Target, a GyrI-like small molecule binding domain-containing protein from Cytophagaceae (possibly a single domain of it): MQTKQAPPMTVLYYAADTTLKDLGQFWNVTAQGIYREANRLGIDITGPIYWVYYGVDSNPDTVFRLEVSLPVSEAIGQPEGFAFKDWEPFTCLTDLHLGPWENLHTTYSRLIPAVFEQGKQPTRIFREMYLNMDLKHPQNNVTEVQIGIA

Starting binder, a 90-residue minibinder: RNNDYAAFSDLMEDLSSSDNPEVKEAVRRLLRAMLFYDKDDDESRERLEELFEELRDLMRENRDELFESDGEMRDAVRTLRNFQDEFLNQ

Co-folded model of the target and the binder:
């Protein structure tokens, strides 16, 4: 567990308004669709894929914005169904989650109290960075959870 | 920070690892409400108070599943109350 500032980067992203209960529908765009689009545009992929969450709250039925985001070397061409943006530096408390994503809540249960224990002020943004994403062997997944802090 | 925050963190991780789906969901709801807590919003405060009470009730109702003794359960309930008081008064 560590506090860090993630660097700025350019991303190709897919945006949707969704709920915590409906997240499963985005694995196809995450695993295939965004990579197919990056390849069609001829741009270099520079890092692992992220899910970025804006506006989650205590109610699992709350509609929030999800951005499935792939770091790229530059914004070139005209994406179809996707867009480009530049991320600013991101100050966060972070830890690794090893294994299946169905257990991600245990990592959040460790991280969220730690934000307050350290006297930090959470933002309304958090990110999941998928360092190893194996849909067929979930025990091999490696995910970095990033809780945005002020 | 003090021992109340550390004890709360340990308790939340332990409860999240249980096989009880109602307990796991109660922990998730509580932690999300903490992330978005607004001390100037009465509805935000009331929501947290409800979620802390719901979790304490679930801990009592599932004492045999979650804890080795009544003493361990009472310590966990006290941990939640101490943390709740400190968090809502910050």
């Amino acid at each position: 567990m560590q506090t860090k500032q993630a660097p700025p980067m350019t991303v190709l992203y897919y945006a949707a308004d969704t709920t915590l209960k409906d997240l499963g529908q985005f694995w196809n765009v995450t695993a295939q669709g965004i990579y197919r689009e990056a390849n069609r545009l001829g741009i270099d992929i520079t890092g692992p894929i992220y899910w970025v969450y804006y506006g989650v709250d205590s109610n699992p039925d709350t509609v929030f914005r999800l951005e499935v985001s792939l770091p790229v070397s530059e914004a070139i061409g005209q994406p179809e169904g996707f867009a480009f943006k530049d991320w600013e530096p991101f100050t966060c408390l972070t830890d690794l989650h090893l294994g299946p994503w169905e257990n991600l809540h245990t990592t959040y249960s460790r991280l969220i109290p730690a934000v307050f224990e350290q006297g930090k002020q959470p933002t309304r943004i958090f990110r999941e960075m998928y360092l190893n994403m194996d849909l067929k062997h979930p025990q091999n997944n490696v995910t970095e959870v990033q809780i945005g802090i002020a | 920070r003090n021992n109340d925050y550390a004890a709360f963190s340990d308790l939340m991780e332990d409860l999240s690892s249980s096989d009880n789906p109602e307990v796991k969901e109660a922990v998730r709801r509580l932690l999300r409400a903490m992330l978005f807590y607004d001390k100037d919003d009465d509805e935000s405060r009331e929501r947290l108070e409800e979620l802390f009470e719901e979790l304490r009730d679930l801990m009592r109702e599932n004492r045999d599943e979650l804890f080795e003794s009544d003493g361990e359960m009472r310590d966990a309930v006290r941990t939640l109350r101490n943390f709740q008081d400190e968090f809502l008064n910050q």

The site centres on a target helix that presents H105, S109, R110, I112, P113, F116 and E117. Beside it lie the target's V56–S58 loop and its P122 and R124. The binder's first helix lies against the target helix, its second reaches both helix and loops, and its fourth contributes F87.

All structures and effects on binding described here are computed predictions, not measurements. Each mutant is built from and compared with the parent, meaning the best design so far.

## L31Q

L31, in the binder's second helix, rests against target S109, I112 and P113. What happens when it becomes glutamine?

Result: The predicted effect is strongly negative, and the parent stays. The mutant cannot be placed reliably on the target, so its contacts are unknown. A polar amide is probably costly to bury against isoleucine and proline.

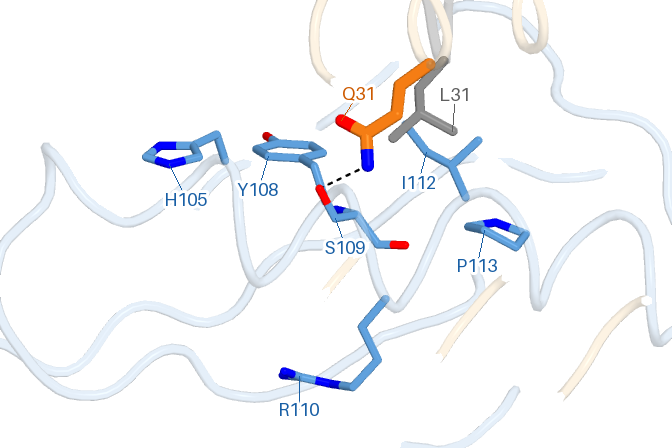
L31Q, with the old side chain in gray, the new one in orange and target residues, including S109, I112 and P113, in blue. Here and below, any dashes link polar atoms that lie close in one sampled model; the text goes by what most predictions agree on, which may be fewer bonds.

## A33Y

Binder A33, in the second helix, only grazes target S58. What does a tyrosine do here?

Result: The mutant is level with the parent in silico and is not kept. Y33 leans on target S58, and binder R28 gains a hydrogen bond to target H105. A small polar serine may offer the ring little surface worth covering.

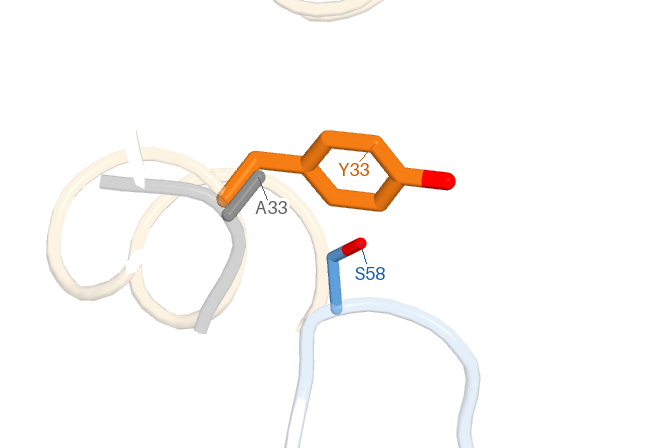
A33Y beside target S58.

## F36D

F36, in the binder's second helix, contacts target V56, D57 and R124. How does aspartate fare in this largely charged patch?

Result: The predicted effect is neutral, leaving the parent in place. D36 forms a salt bridge with target R124 and a hydrogen bond to the backbone of target S58, while binder R32 loses its own bond to that backbone. The new carboxylate also sits near target D57, so repulsion may offset the gains.

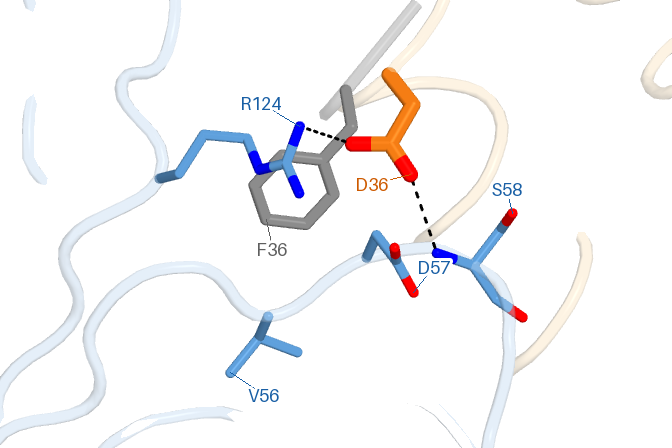
F36D with target V56, D57, S58 and R124.

## Y5I

In the binder's first helix, Y5 lies against target F116 and E117. What follows from changing it to isoleucine?

Result: Little changes in silico, and Y5 stays. I5 still reaches target E117 but not F116, which suggests that this particular contact between aromatic residues is dispensable.

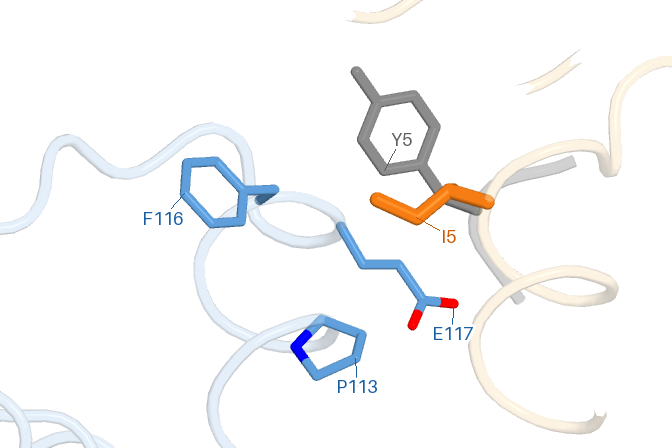
Y5I near target P113, F116 and E117.

## F87Y

F87 reaches from the binder's fourth helix to target F116. What is the effect of tyrosine, which adds a hydroxyl to the ring?

Result: This mutant underperforms by a wide margin in silico and is dropped. No dependable bound arrangement emerges. One possibility is that the hydroxyl lands in a tight nonpolar space, at the interface or within the binder, without a hydrogen-bonding partner.

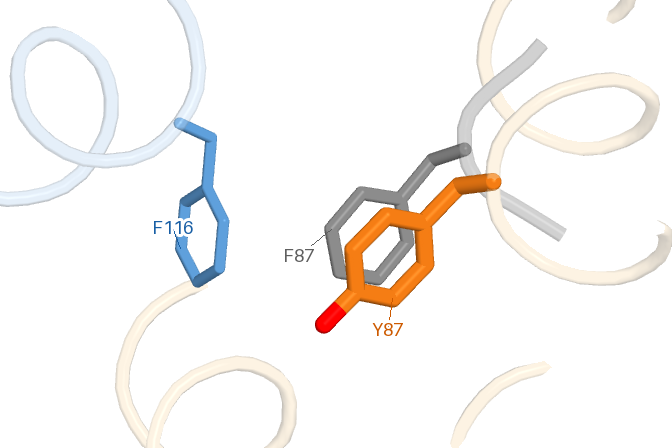
F87Y beside target F116.

## R47K

R47, in the binder's third helix, makes only glancing contact with target S58. How does lysine compare?

Result: The two perform about equally in silico, so the parent is unchanged. K47 is just as marginal to the interface, as might be expected when one long, positive side chain replaces another.

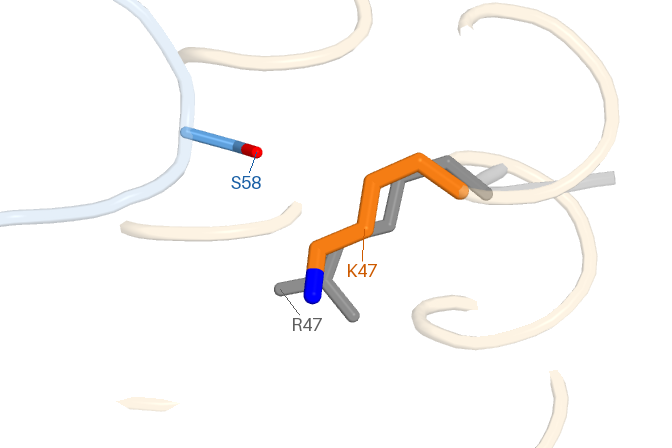
R47K near target S58.

## L31M

Binder L31 sits on target S109, I112 and P113. What if methionine takes this second-helix position?

Result: The predicted effect is negligible, and leucine remains. M31 meets the same target residues. Elsewhere, binder R28 gains a hydrogen bond to target H105, while binder K24 leaves that histidine and binder S16 loses its bond to target S109. Set against glutamine, this suggests that the position needs nonpolar character but allows some variation in shape.

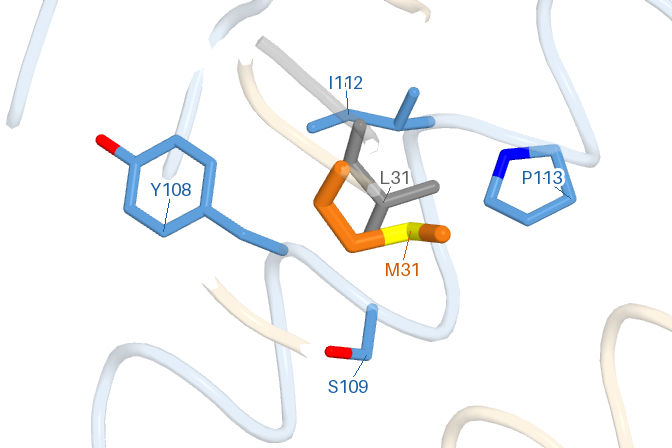
L31M with target Y108, S109, I112 and P113.

## S9F

The small S9, in the binder's first helix, touches target P113. What does phenylalanine do in its place?

Result: The mutant underperforms in silico and is set aside. Its position on the target is too uncertain to read contacts from. A large, rigid ring may not fit where the two helices approach each other.

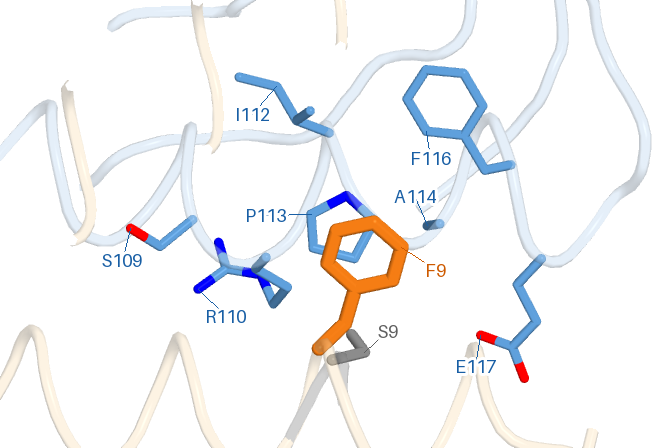
S9F laid onto the parent's pose, with target residues including S109, R110, P113 and E117.

## R1S

R1, in the loop that begins the binder, brushes target E117 and G119. Does changing it to serine matter?

Result: There is no appreciable predicted effect, and the parent stands. S1 has no lasting contact with the target. The arginine at this probably mobile chain end seems to contribute little, despite the nearby glutamate.

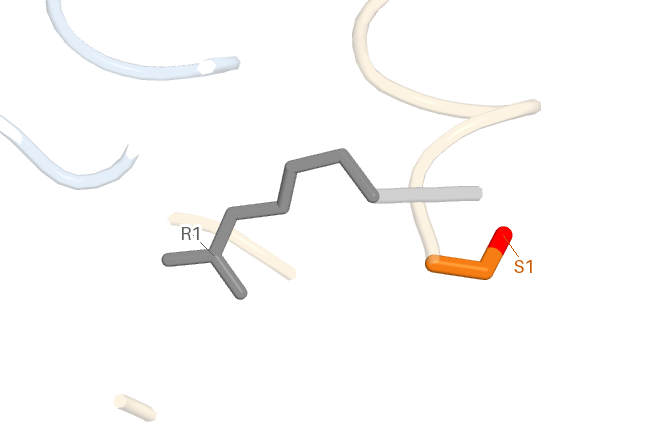
R1S, with the old binder laid onto the new pose and no target residue close enough to draw.

## R32F

R32, in the binder's second helix, contacts target L20, D57 and S58 and hydrogen-bonds to the backbone of D57 and S58. What happens with phenylalanine here?

Result: The predicted effect is positive, and this mutant becomes the parent. F32 settles among target V56, S58, Y108, I112 and F126. Binder R28 moves from target H105 to a hydrogen bond with the backbone of target S58, and binder E13 loses its salt bridge to target R110. The ring appears to reach a hydrophobic, aromatic pocket that arginine leaves unused, and burying it probably outweighs the lost polar bonds.

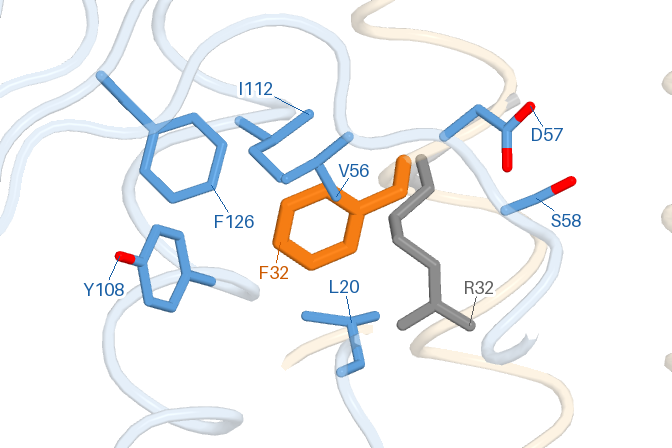
R32F among target L20, V56, D57, S58, Y108, I112 and F126.

## F36A

In the new parent, binder F36 still lies against target V56, D57 and R124, and its backbone hydrogen-bonds to R124. What does alanine do at this second-helix position?

Result: The mutant far outperforms the parent in silico, so F36A is carried forward with R32F. A36 stays in contact with target D57 and R124, and binder R47 gains a hydrogen bond to target S58. The contacts alone do not explain so large a gain. Alanine may relieve crowding beside binder F32 without the charge that aspartate brings, although F36D comes from a different parent.

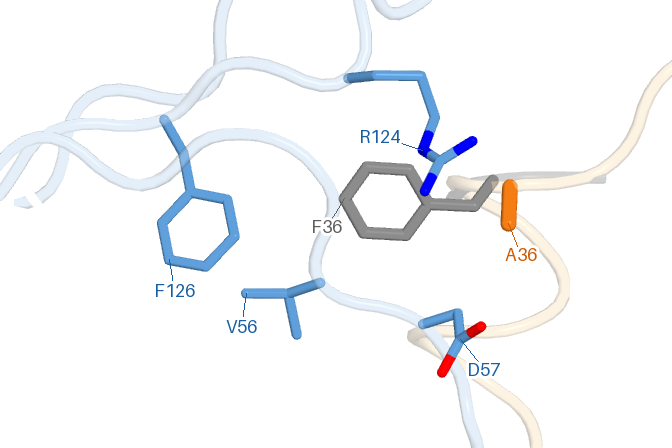
F36A with target V56, D57, R124 and F126.

## S9L/M34L

Binder S9, in the first helix, now hydrogen-bonds to target E117, while binder M34, in the second, rests on target F116. What if both become leucine?

Result: Together they have a neutral predicted effect, and neither is kept. L9 contacts target P113, A114 and E117, L34 still meets target F116, and binder E13 regains its salt bridge to target R110. New packing may balance the lost hydrogen bond, but the separate effects of the substitutions are unknown.

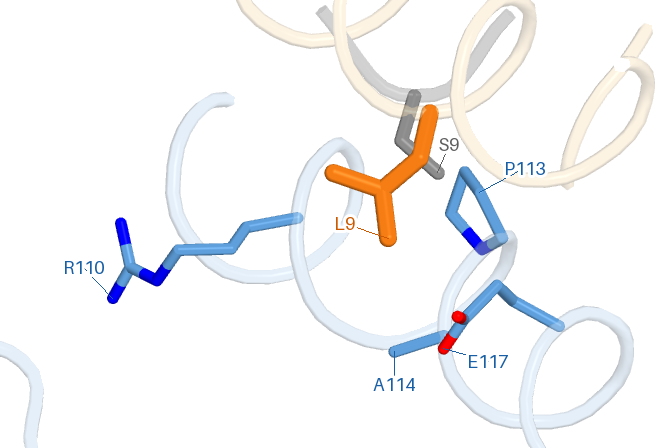
S9L with target R110, P113, A114 and E117.

## D4A/R47E

D4, in the binder's first helix, has no persistent target contact, and R47, in its third, hydrogen-bonds to target S58. How does the D4A/R47E mutant fare?

Result: It outperforms the parent in silico and takes its place. A4 likewise stays clear of the target, E47 also bonds to target S58, and binder S16 picks up contact with target T106. These small shifts offer no clear explanation. Alanine's preference for helices or the altered charge distribution could help, and neither substitution can be credited alone.

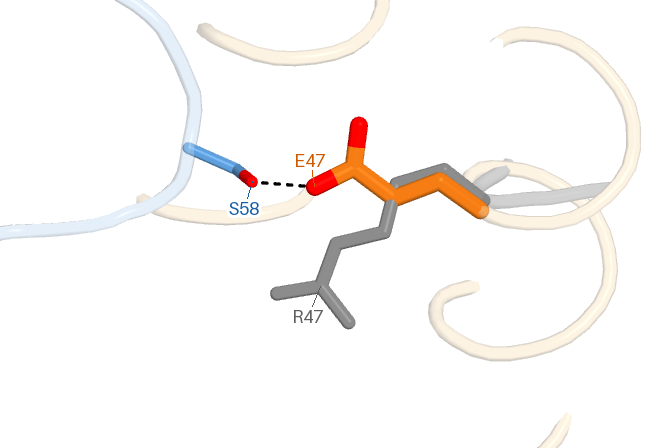
R47E beside target S58.

## F87I

Binder F87 sets its ring against target F116. How does isoleucine, nonpolar but branched, serve at this fourth-helix position?

Result: The predicted effect is negative, so F87 stays. I87 still touches target F116, but contacts along the binder's first helix rearrange, with S9 losing its bond to target E117 and M12 leaving target P113. Taken with F87Y, this suggests that both the shape of phenylalanine and its nonpolar tip help seat the binder.

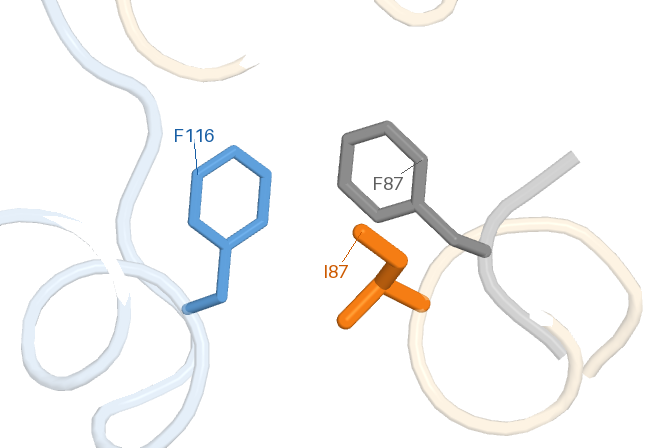
F87I beside target F116.

## M12I

M12, in the binder's first helix, leans on target P113. What does isoleucine change?

Result: The mutant roughly matches the parent in silico and is not adopted. I12 keeps the contact with target P113 and adds target S109. Either hydrophobic side chain seems able to cover the proline ring.

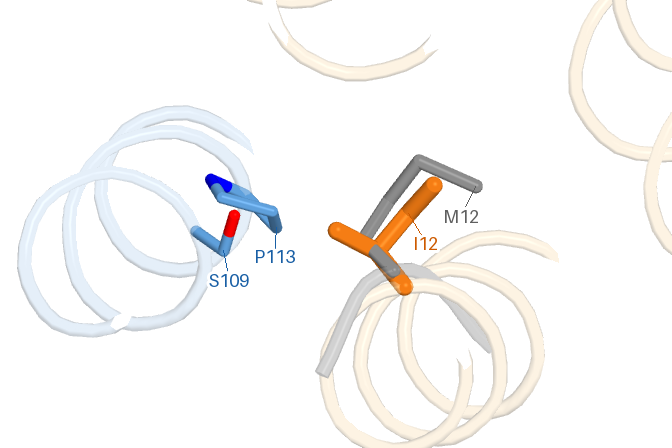
M12I with target S109 and P113.

## S9A/R74E

Binder S9 hydrogen-bonds from the first helix to target E117, whereas binder R74, in the fourth, makes no regular contact with the target. What comes of S9A/R74E?

Result: The predicted effect is close to nil, and the parent is retained. A9 only skims target P113 and E117, E74 remains off the interface, and binder S16 loses contact with target T106. Unless the substitutions offset each other, the serine's hydrogen bond appears to be worth little.

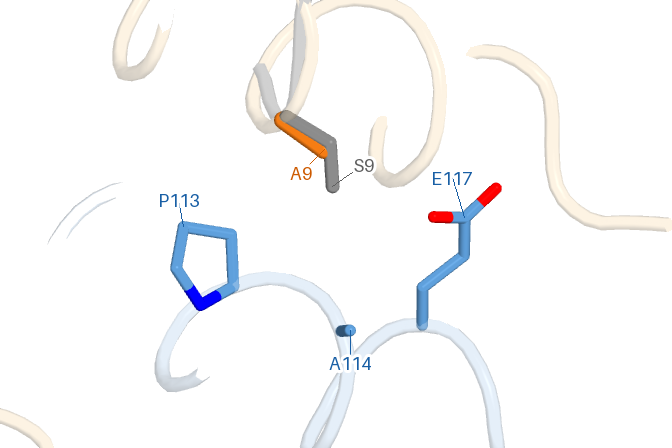
S9A near target P113, A114 and E117.

## M12T

Binder M12 still covers target P113 from the first helix. What happens when threonine replaces it?

Result: In silico the mutant underperforms, and methionine stays. T12 scarcely reaches target S109 and P113, and binder K24 loses contact with target H105. Since isoleucine is tolerated and branches at the same carbon, threonine's smaller size and polar hydroxyl are the likelier causes.

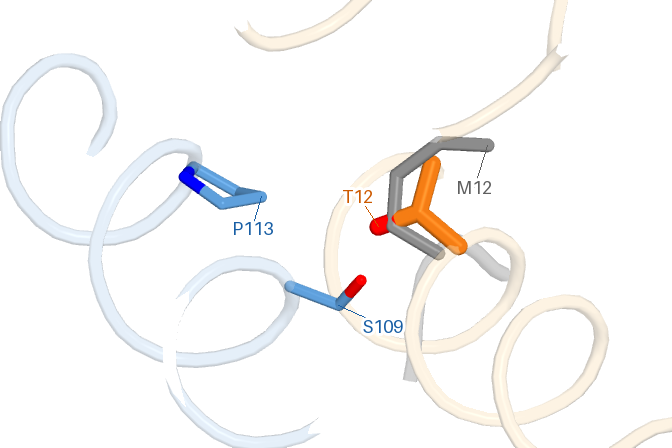
M12T with target S109 and P113.

## R28Q/L31F

In the binder's second helix, R28 hydrogen-bonds to the backbone of target S58, and L31 lies on target S109, I112 and P113. What does R28Q/L31F do?

Result: The predicted effect is large and negative, and both substitutions are discarded. Q28 loses the hydrogen bond and merely grazes target L20. F31 keeps leucine's partners and adds target Y108, but binder S9, M12 and S16 lose their contacts with target E117, P113 and T106, respectively. The bulkier ring may wedge the first helix away, though losing the arginine could matter as well.

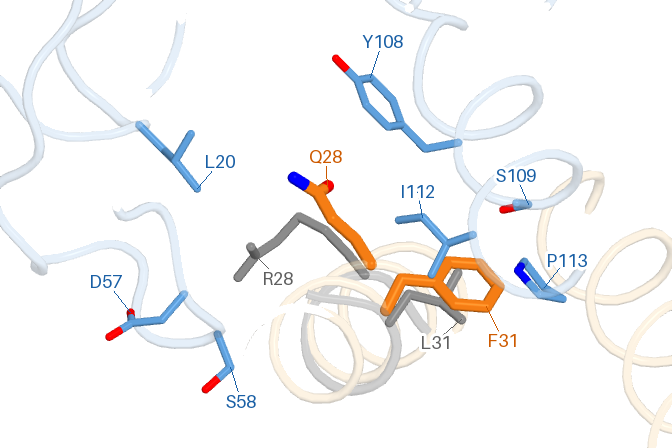
R28Q/L31F with target residues including L20, S58, Y108, S109, I112 and P113.

## The final design

The best design overall carries D4A/R32F/F36A/R47E. It far outperforms the starting binder in silico, and its interface is modelled with confidence.

Final sequence: RNNAYAAFSDLMEDLSSSDNPEVKEAVRRLLFAMLAYDKDDDESREELEELFEELRDLMRENRDELFESDGEMRDAVRTLRNFQDEFLNQ

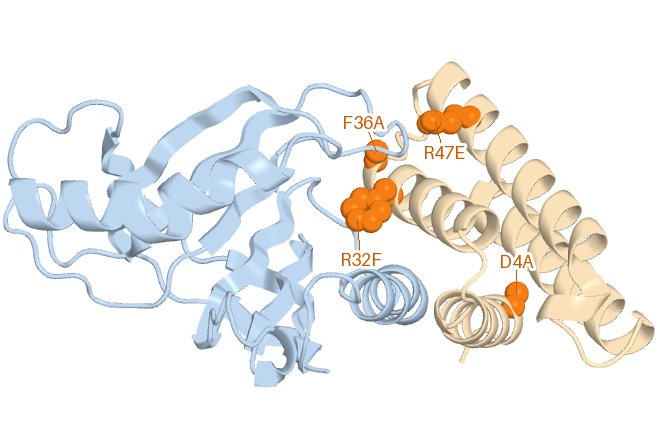
The whole final complex, with the target in pale blue, the binder in pale orange and the side chains that differ from the start as orange spheres.

## What this target wants from a binder

The predictions favor a hydrophobic centre supplied by the binder's second helix. Position 31 suits leucine or methionine against target I112 and P113, and position 32 suits a phenylalanine reaching target V56, Y108, I112 and F126. With that ring present, a small alanine is strongly favored over phenylalanine at position 36, beside target D57 and R124. Binder M34, L35 and F87 gather around target F116, with phenylalanine preferred at 87, while position 12 calls for methionine or isoleucine over target P113.

The rim is more permissive. Substitutions at binder positions 1, 5 and 33 make little predicted difference, and an added salt bridge or hydrogen bond is no guarantee of improvement. Binder R28 and E47 hydrogen-bond to target S58 in the final model, but E47 is shown to be favored only together with A4.

The predictions argue against polar substitutions at the binder's nonpolar contacts (L31Q, M12T and F87Y), against exchanging the F87 ring for isoleucine, against phenylalanine at position 9, and against the R28Q/L31F pair. An added ring appears to pay where the target offers a pocket for it, and not where the helices already lie close together.